How does a protein grip a surface that is both positively charged and greasy? This site on the bacterial large ribosomal subunit protein uL30 is mostly loops, with arginines and lysines beside exposed hydrophobic side chains. A binder has to cover nonpolar surface without leaving nearby charges stripped of water and unpaired.

The target sequence is: MDKVRARLVRSPIGRCKRHKDTVAKLGFKRLRQTIIKENRPEIMGMLKSISYLVEIEPFSEEEGADA

The starting minibinder, 93 residues long, is: SMLERELEAAVEEMEEAMEKAIRLSPSNRKIVEEIRSAIEMLMESEDREKKEILKELLEEATDLTREALAKGDVDKIREIFEDLLFELRNVLQ

Here is the predicted structure of the unmutated complex.
């Protein structure tokens, strides 16, 4: 089961209420904050609805680079 | 520092937009004063990340406020200012 990493890269200032609420429901508390969630359909649906505000990356603990 | 120069410019641009918003609707004076206070506290922070976030918030709010000013959309300006103040206070935490 994969996780997803998302970073809030654009402010929800002035966006519609549904999108501001979605930002809050996902747990974003401030700009540039990164969240990590399970890759579940309801989470991906919320992220897709605010995709213009976030950068989304697949996340795996094995992708942490220790060189 | 480039960040400090860019931040000062962003603050200046937002100040100009807020002054125009007060001229359009004087009821904005109170929320503008709260925004100014939050900006001052963040400008005094030594936390570079908070200053980078401040700059980004101000740039976005300025663009949105200018668009709303061009339309005379007083309700939208108020929404932008309330959203901005909320975001600034979250950064101050």

However believable they seem, all structures and binding effects here are computed, not measured. Each mutant carries substitutions in the binder and is compared with the parent, the best design so far.

What does K50D, a charge reversal in helix 3, do? It is predicted to improve binding. The starting design has no reliable placement on the target, whereas the mutant docks with Asp50 in a salt bridge to target Arg30. Lysine probably repels that arginine. Asp50 is carried forward.

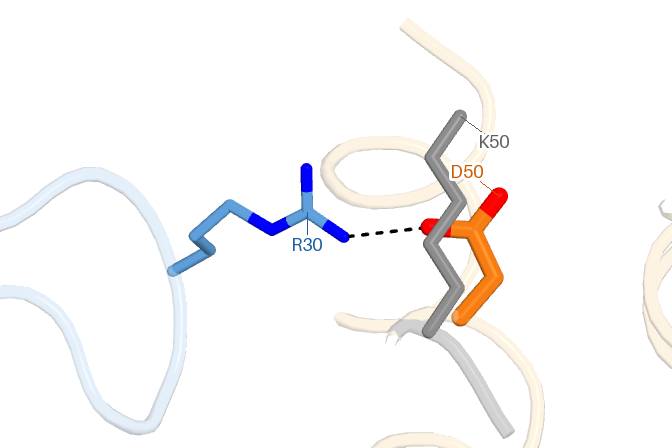
K50D is shown beside target Arg30, with the old side chain gray, the new one orange and the target's residues blue. Each close-up shows one of several predicted models, with close polar atoms joined by dashes; some don't hold up in repeat predictions, and the text doesn't count them.

Does L57M, also in helix 3, make a difference? Predicted affinity is about the same, and the parent keeps Leu57. Leucine only grazes target Ser11, Ile13 and Leu31, and methionine grazes the latter two. Such light contact seems to suit either nonpolar side chain.

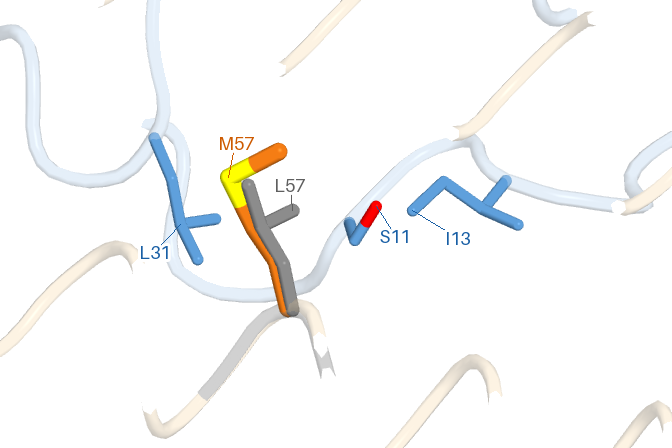
L57M is shown with target Ser11, Ile13 and Leu31.

What about N90G, near the end of helix 4? The predicted effect is positive, so Gly90 stays. Asn90 brushes target Lys29, glycine brushes both Lys29 and Arg30, and binder Glu60 loses its salt bridge to target Arg10. These contacts do not explain the gain.

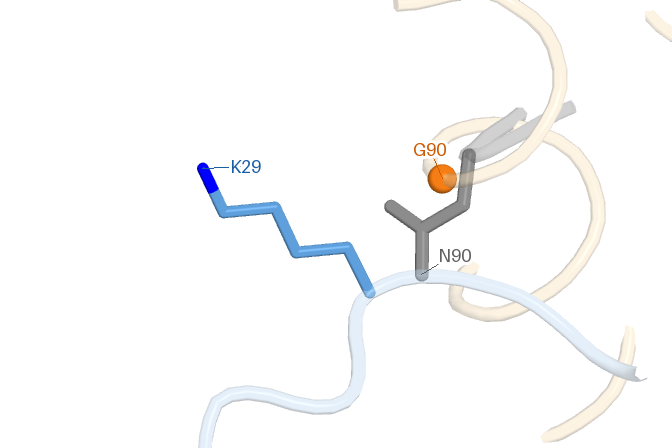
N90G is shown with target Lys29.

How does I53T+D83V+L84I fare, with β-branched side chains in helices 3 and 4? Predicted affinity falls sharply, and no convincing complex forms. In the parent, Ile53 lies against target Leu31 and Arg32, and Leu84 against target Ile13. Binder Asp83 touches target Ile13, pairs with Lys20 and hydrogen-bonds to the Gly14 backbone. Valine cannot make those polar bonds, though any of the substitutions could be responsible. The parent stands.

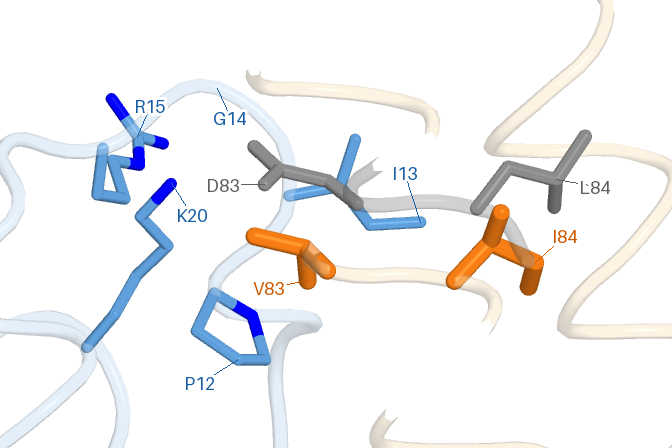
D83V+L84I is shown with target Pro12, Ile13, Gly14, Arg15 and Lys20.

What happens with I53F alone? It is predicted to impair binding severely and is dropped. Where isoleucine rests on target Leu31 and Arg32, phenylalanine leaves the binder without a dependable docking position. Both are hydrophobic, so size or shape probably matters here.

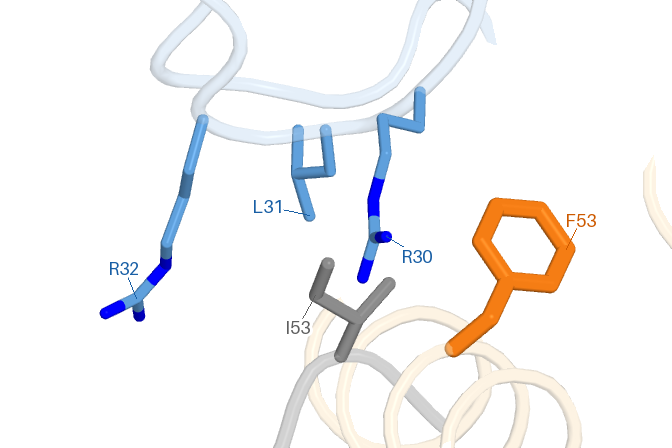
I53F is shown with target Arg30, Leu31 and Arg32.

And E87D, which shortens an acid in helix 4? Predicted affinity falls, so Glu87 remains. Glutamate lies across target Pro12 and Ile13, while aspartate instead hydrogen-bonds to target Ser11. Binder Glu60 also regains its bridge to target Arg10. The packing allowed by one more methylene appears to outweigh these polar gains.

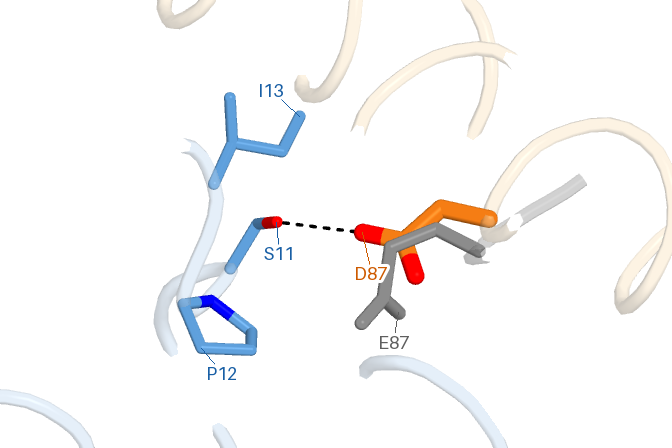
E87D is shown with target Ser11, Pro12 and Ile13.

How does helix 4 take L84Y? The predicted effect is strongly negative, and the parent is unchanged. Leu84 sits against target Ile13, but the tyrosine mutant finds no settled binding mode. The larger ring, its polar hydroxyl, or both may fit this nonpolar contact poorly.

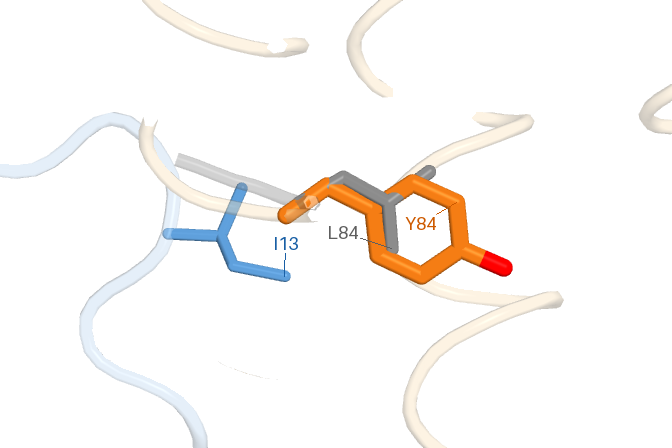
L84Y is shown with target Ile13.

What comes of K76F+I80V in the same helix? Predicted affinity rises, and both substitutions are kept. Lys76 hydrogen-bonds to the backbone of target Gly14, whereas Phe76 lies against that glycine. Binder position 80 only skims target Ile13 either way. Glycine leaves backbone exposed for a ring to cover, a possible benefit, but neither substitution is tested alone.

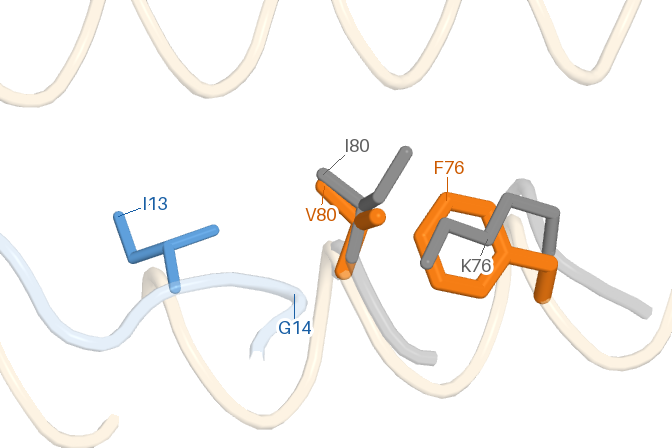
K76F+I80V is shown with target Ile13 and Gly14.

Where does L57I+D83I lead? The pair is predicted to impair binding greatly, leaving no credible complex, and is discarded. In this parent, Leu57 rests on target Ile13, and Asp83 still bonds to target Gly14 and Lys20. Losing the carboxylate is again a plausible cause, although branching at binder position 57 may contribute.

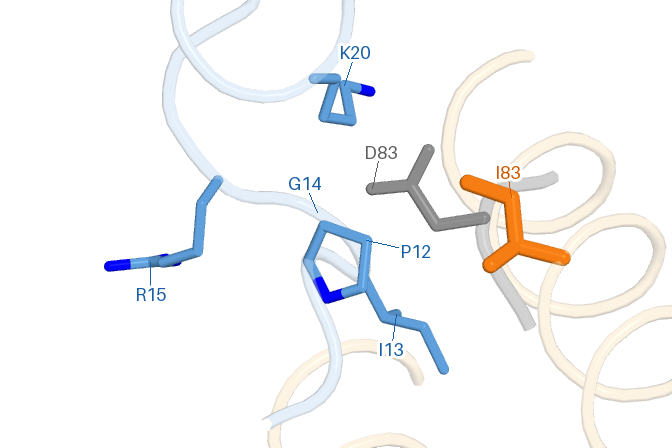
D83I is shown with target Pro12, Ile13, Gly14, Arg15 and Lys20.

What is the result of I53L+F76M+E79F? Predicted affinity falls steeply, and the binder's placement becomes uncertain. The mutant reshapes the side chains that meet target Leu31, Arg32 and Gly14, and removes the salt bridge from Glu79, in binder helix 4, to target Lys20. The effects cannot be separated, and the parent is retained.

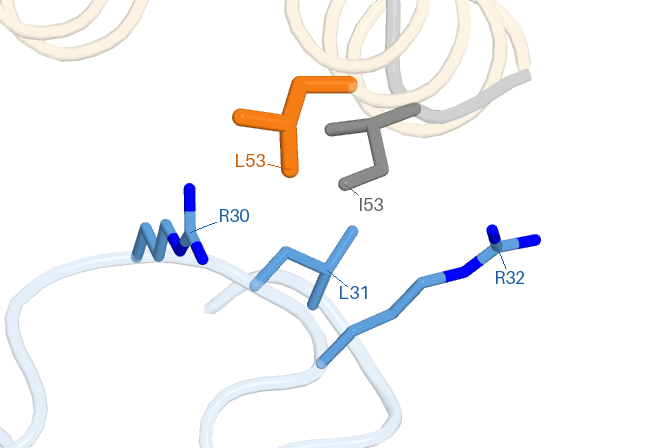
I53L is shown with target Arg30, Leu31 and Arg32.

What if L64A+E79A trims side chains in helices 3 and 4? The predicted effect is heavily negative, with no trustworthy docking, so neither is kept. In the parent, Leu64 covers target Ile13 and Glu79 pairs with target Lys20. Alanine offers neither the reach nor the charge, and either loss could matter.

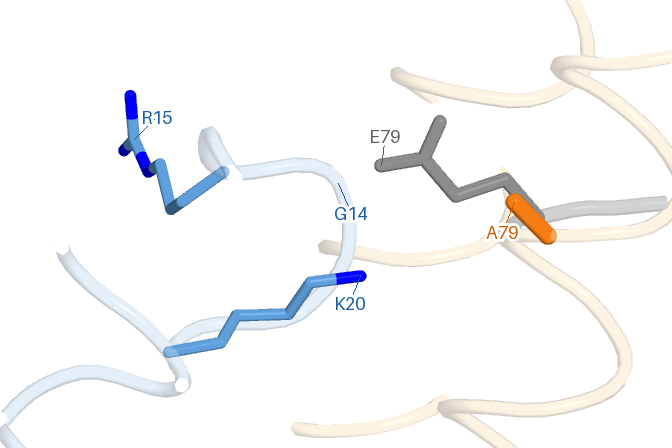
E79A is shown with target Gly14, Arg15 and Lys20.

How about I31V+E67G+L84F, spread over helices 2, 3 and 4? This mutant is predicted to improve binding and becomes the parent. Binder positions 31 and 67 make no lasting target contact before or after. Phe84 meets target Ile13 as leucine does, while binder Leu57 loses its packing there. The contacts leave the gain unexplained, but a ring is tolerated at position 84 in this setting, suggesting that tyrosine's problem is its hydroxyl.

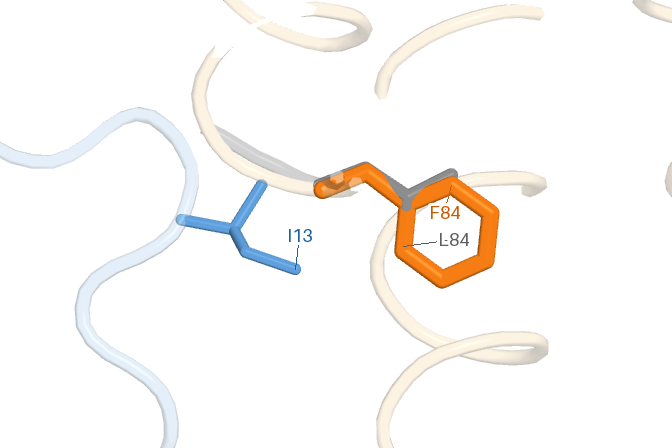
L84F is shown with target Ile13.

What follows from D63P+L64F+F84L, which alters helix 3 and restores Leu84? Predicted affinity rises, and all three go forward. Binder position 63 has no persistent target contact either way. Leu64 meets only target Ile13, but Phe64 spans Ile13 and Gly14, as binder Phe76 eases off that glycine. Binder Leu57 again joins Leu84 against target Ile13, and binder Glu60 packs and pairs with target Arg10. Better coverage of the loop may be the reason, though no single substitution can claim it.

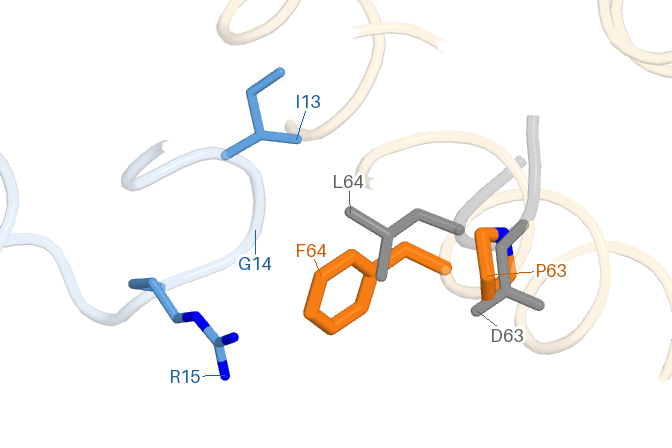
D63P+L64F is shown with target Ile13, Gly14 and Arg15.

How does F64L+D83Q+E87Y compare? Predicted affinity falls a long way, and the parent stands. Leu64 reaches target Ile13 but not Gly14. Gln83 still touches target Ile13 and Lys20, yet lacks the salt bridge and backbone hydrogen bond. Tyr87 keeps target Pro12 but trades Ile13 for Lys29 and Arg30. Among other shifts, binder Glu60 loses its bridge to target Arg15. Packing at position 83 may be unable to replace polar bonds, though much else changes too.

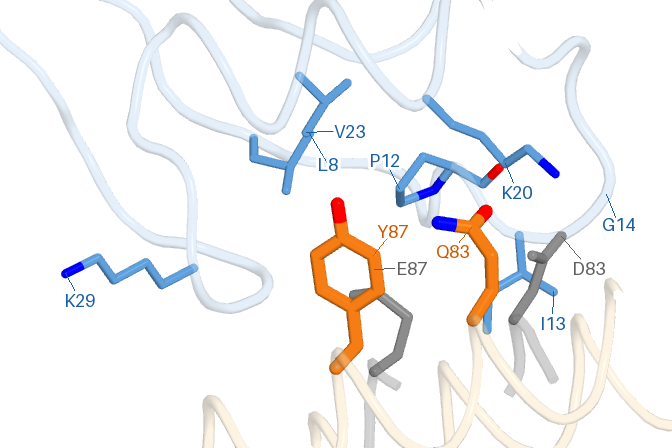
D83Q+E87Y is shown with target Leu8, Pro12, Ile13, Gly14, Lys20, Val23 and Lys29.

What does M2P+E60Q+F64A bring? The predicted effect is negative, and the mutant is set aside. Position 2, in binder helix 1, has no stable target contact in either form. Neutral Gln60 exchanges salt bridges with target Arg10 and Arg15 for packing and a backbone hydrogen bond at Ser11. Ala64 loses hold of the target, and binder Leu57 and Ala61 slip off target Ile13. Binder Phe76 returns to target Gly14, apparently too little compensation.

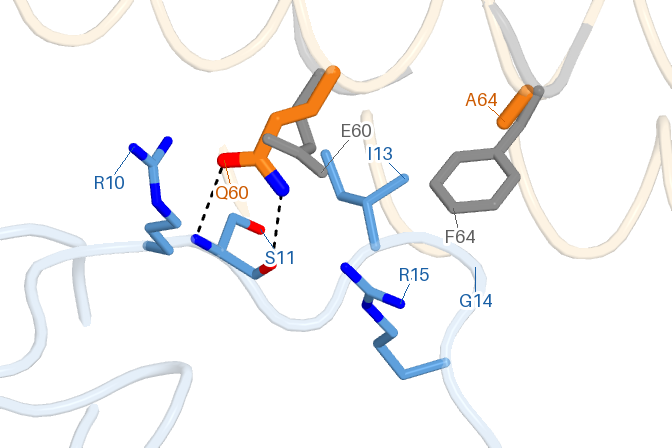
E60Q+F64A is shown with target Arg10, Ser11, Ile13, Gly14 and Arg15.

What is the effect of F64Y+F76L? It is predicted to impair binding severely and is not adopted. Tyr64 keeps phenylalanine's contact with target Gly14 but leaves Ile13, and Leu76 loses the faint touch that Phe76 has on that glycine. Binder Glu60 also stops packing against target Arg10. A hydroxyl may again be unwelcome near target Ile13, although F76L could share the blame.

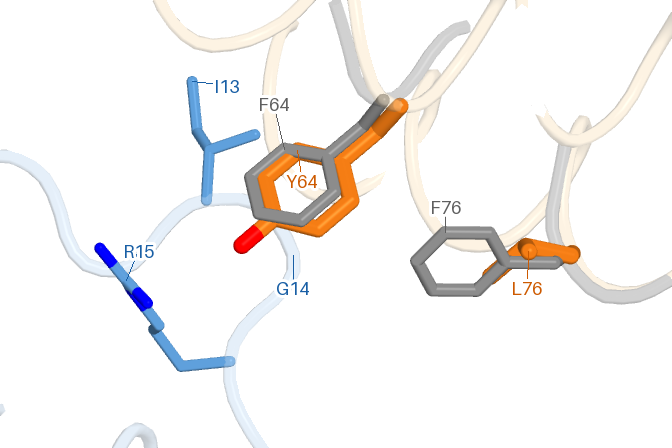
F64Y+F76L is shown with target Ile13, Gly14 and Arg15.

The best design overall is therefore the D63P+L64F+F84L mutant, which differs from the start by I31V+K50D+D63P+L64F+E67G+K76F+I80V+N90G. It is predicted to bind far better than the start, through a confidently modelled interface.

Its sequence is: SMLERELEAAVEEMEEAMEKAIRLSPSNRKVVEEIRSAIEMLMESEDREDKEILKELLEEATPFTRGALAKGDVDFIREVFEDLLFELRGVLQ

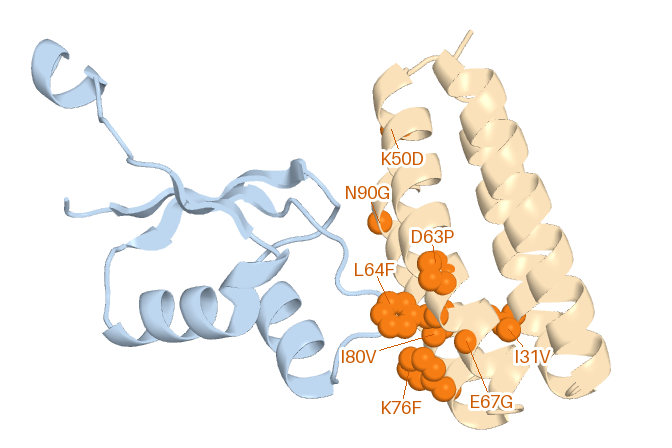
The whole final complex is shown with the target pale blue, the binder pale orange and side chains that differ from the start as orange spheres.

So what does this target want? The predictions favor a nonpolar cradle for target Ile13, formed by Leu57, Ala61, Phe64 and Leu84 on binder helices 3 and 4. Leucine or phenylalanine can serve at binder positions 64 and 84. Isoleucine at 53 suits target Leu31 and Arg32, and glutamate at 87 has the length to lie across target Pro12 and Ile13.

Around this core they favor acids: binder Asp50 for target Arg30, Glu52 and Glu56 for target Arg32, Glu60 for target Arg10 and Arg15, and Glu79 and Asp83 for target Lys20, with Asp83 also holding the target's Gly14 backbone.

In the binder, they disfavor lysine at 50, phenylalanine at 53, tyrosine at 84 and aspartate at 87. Less certainly, because the evidence comes from combined substitutions, they also disfavor alanine or tyrosine at 64 and removing the charge at 60, 79 or 83.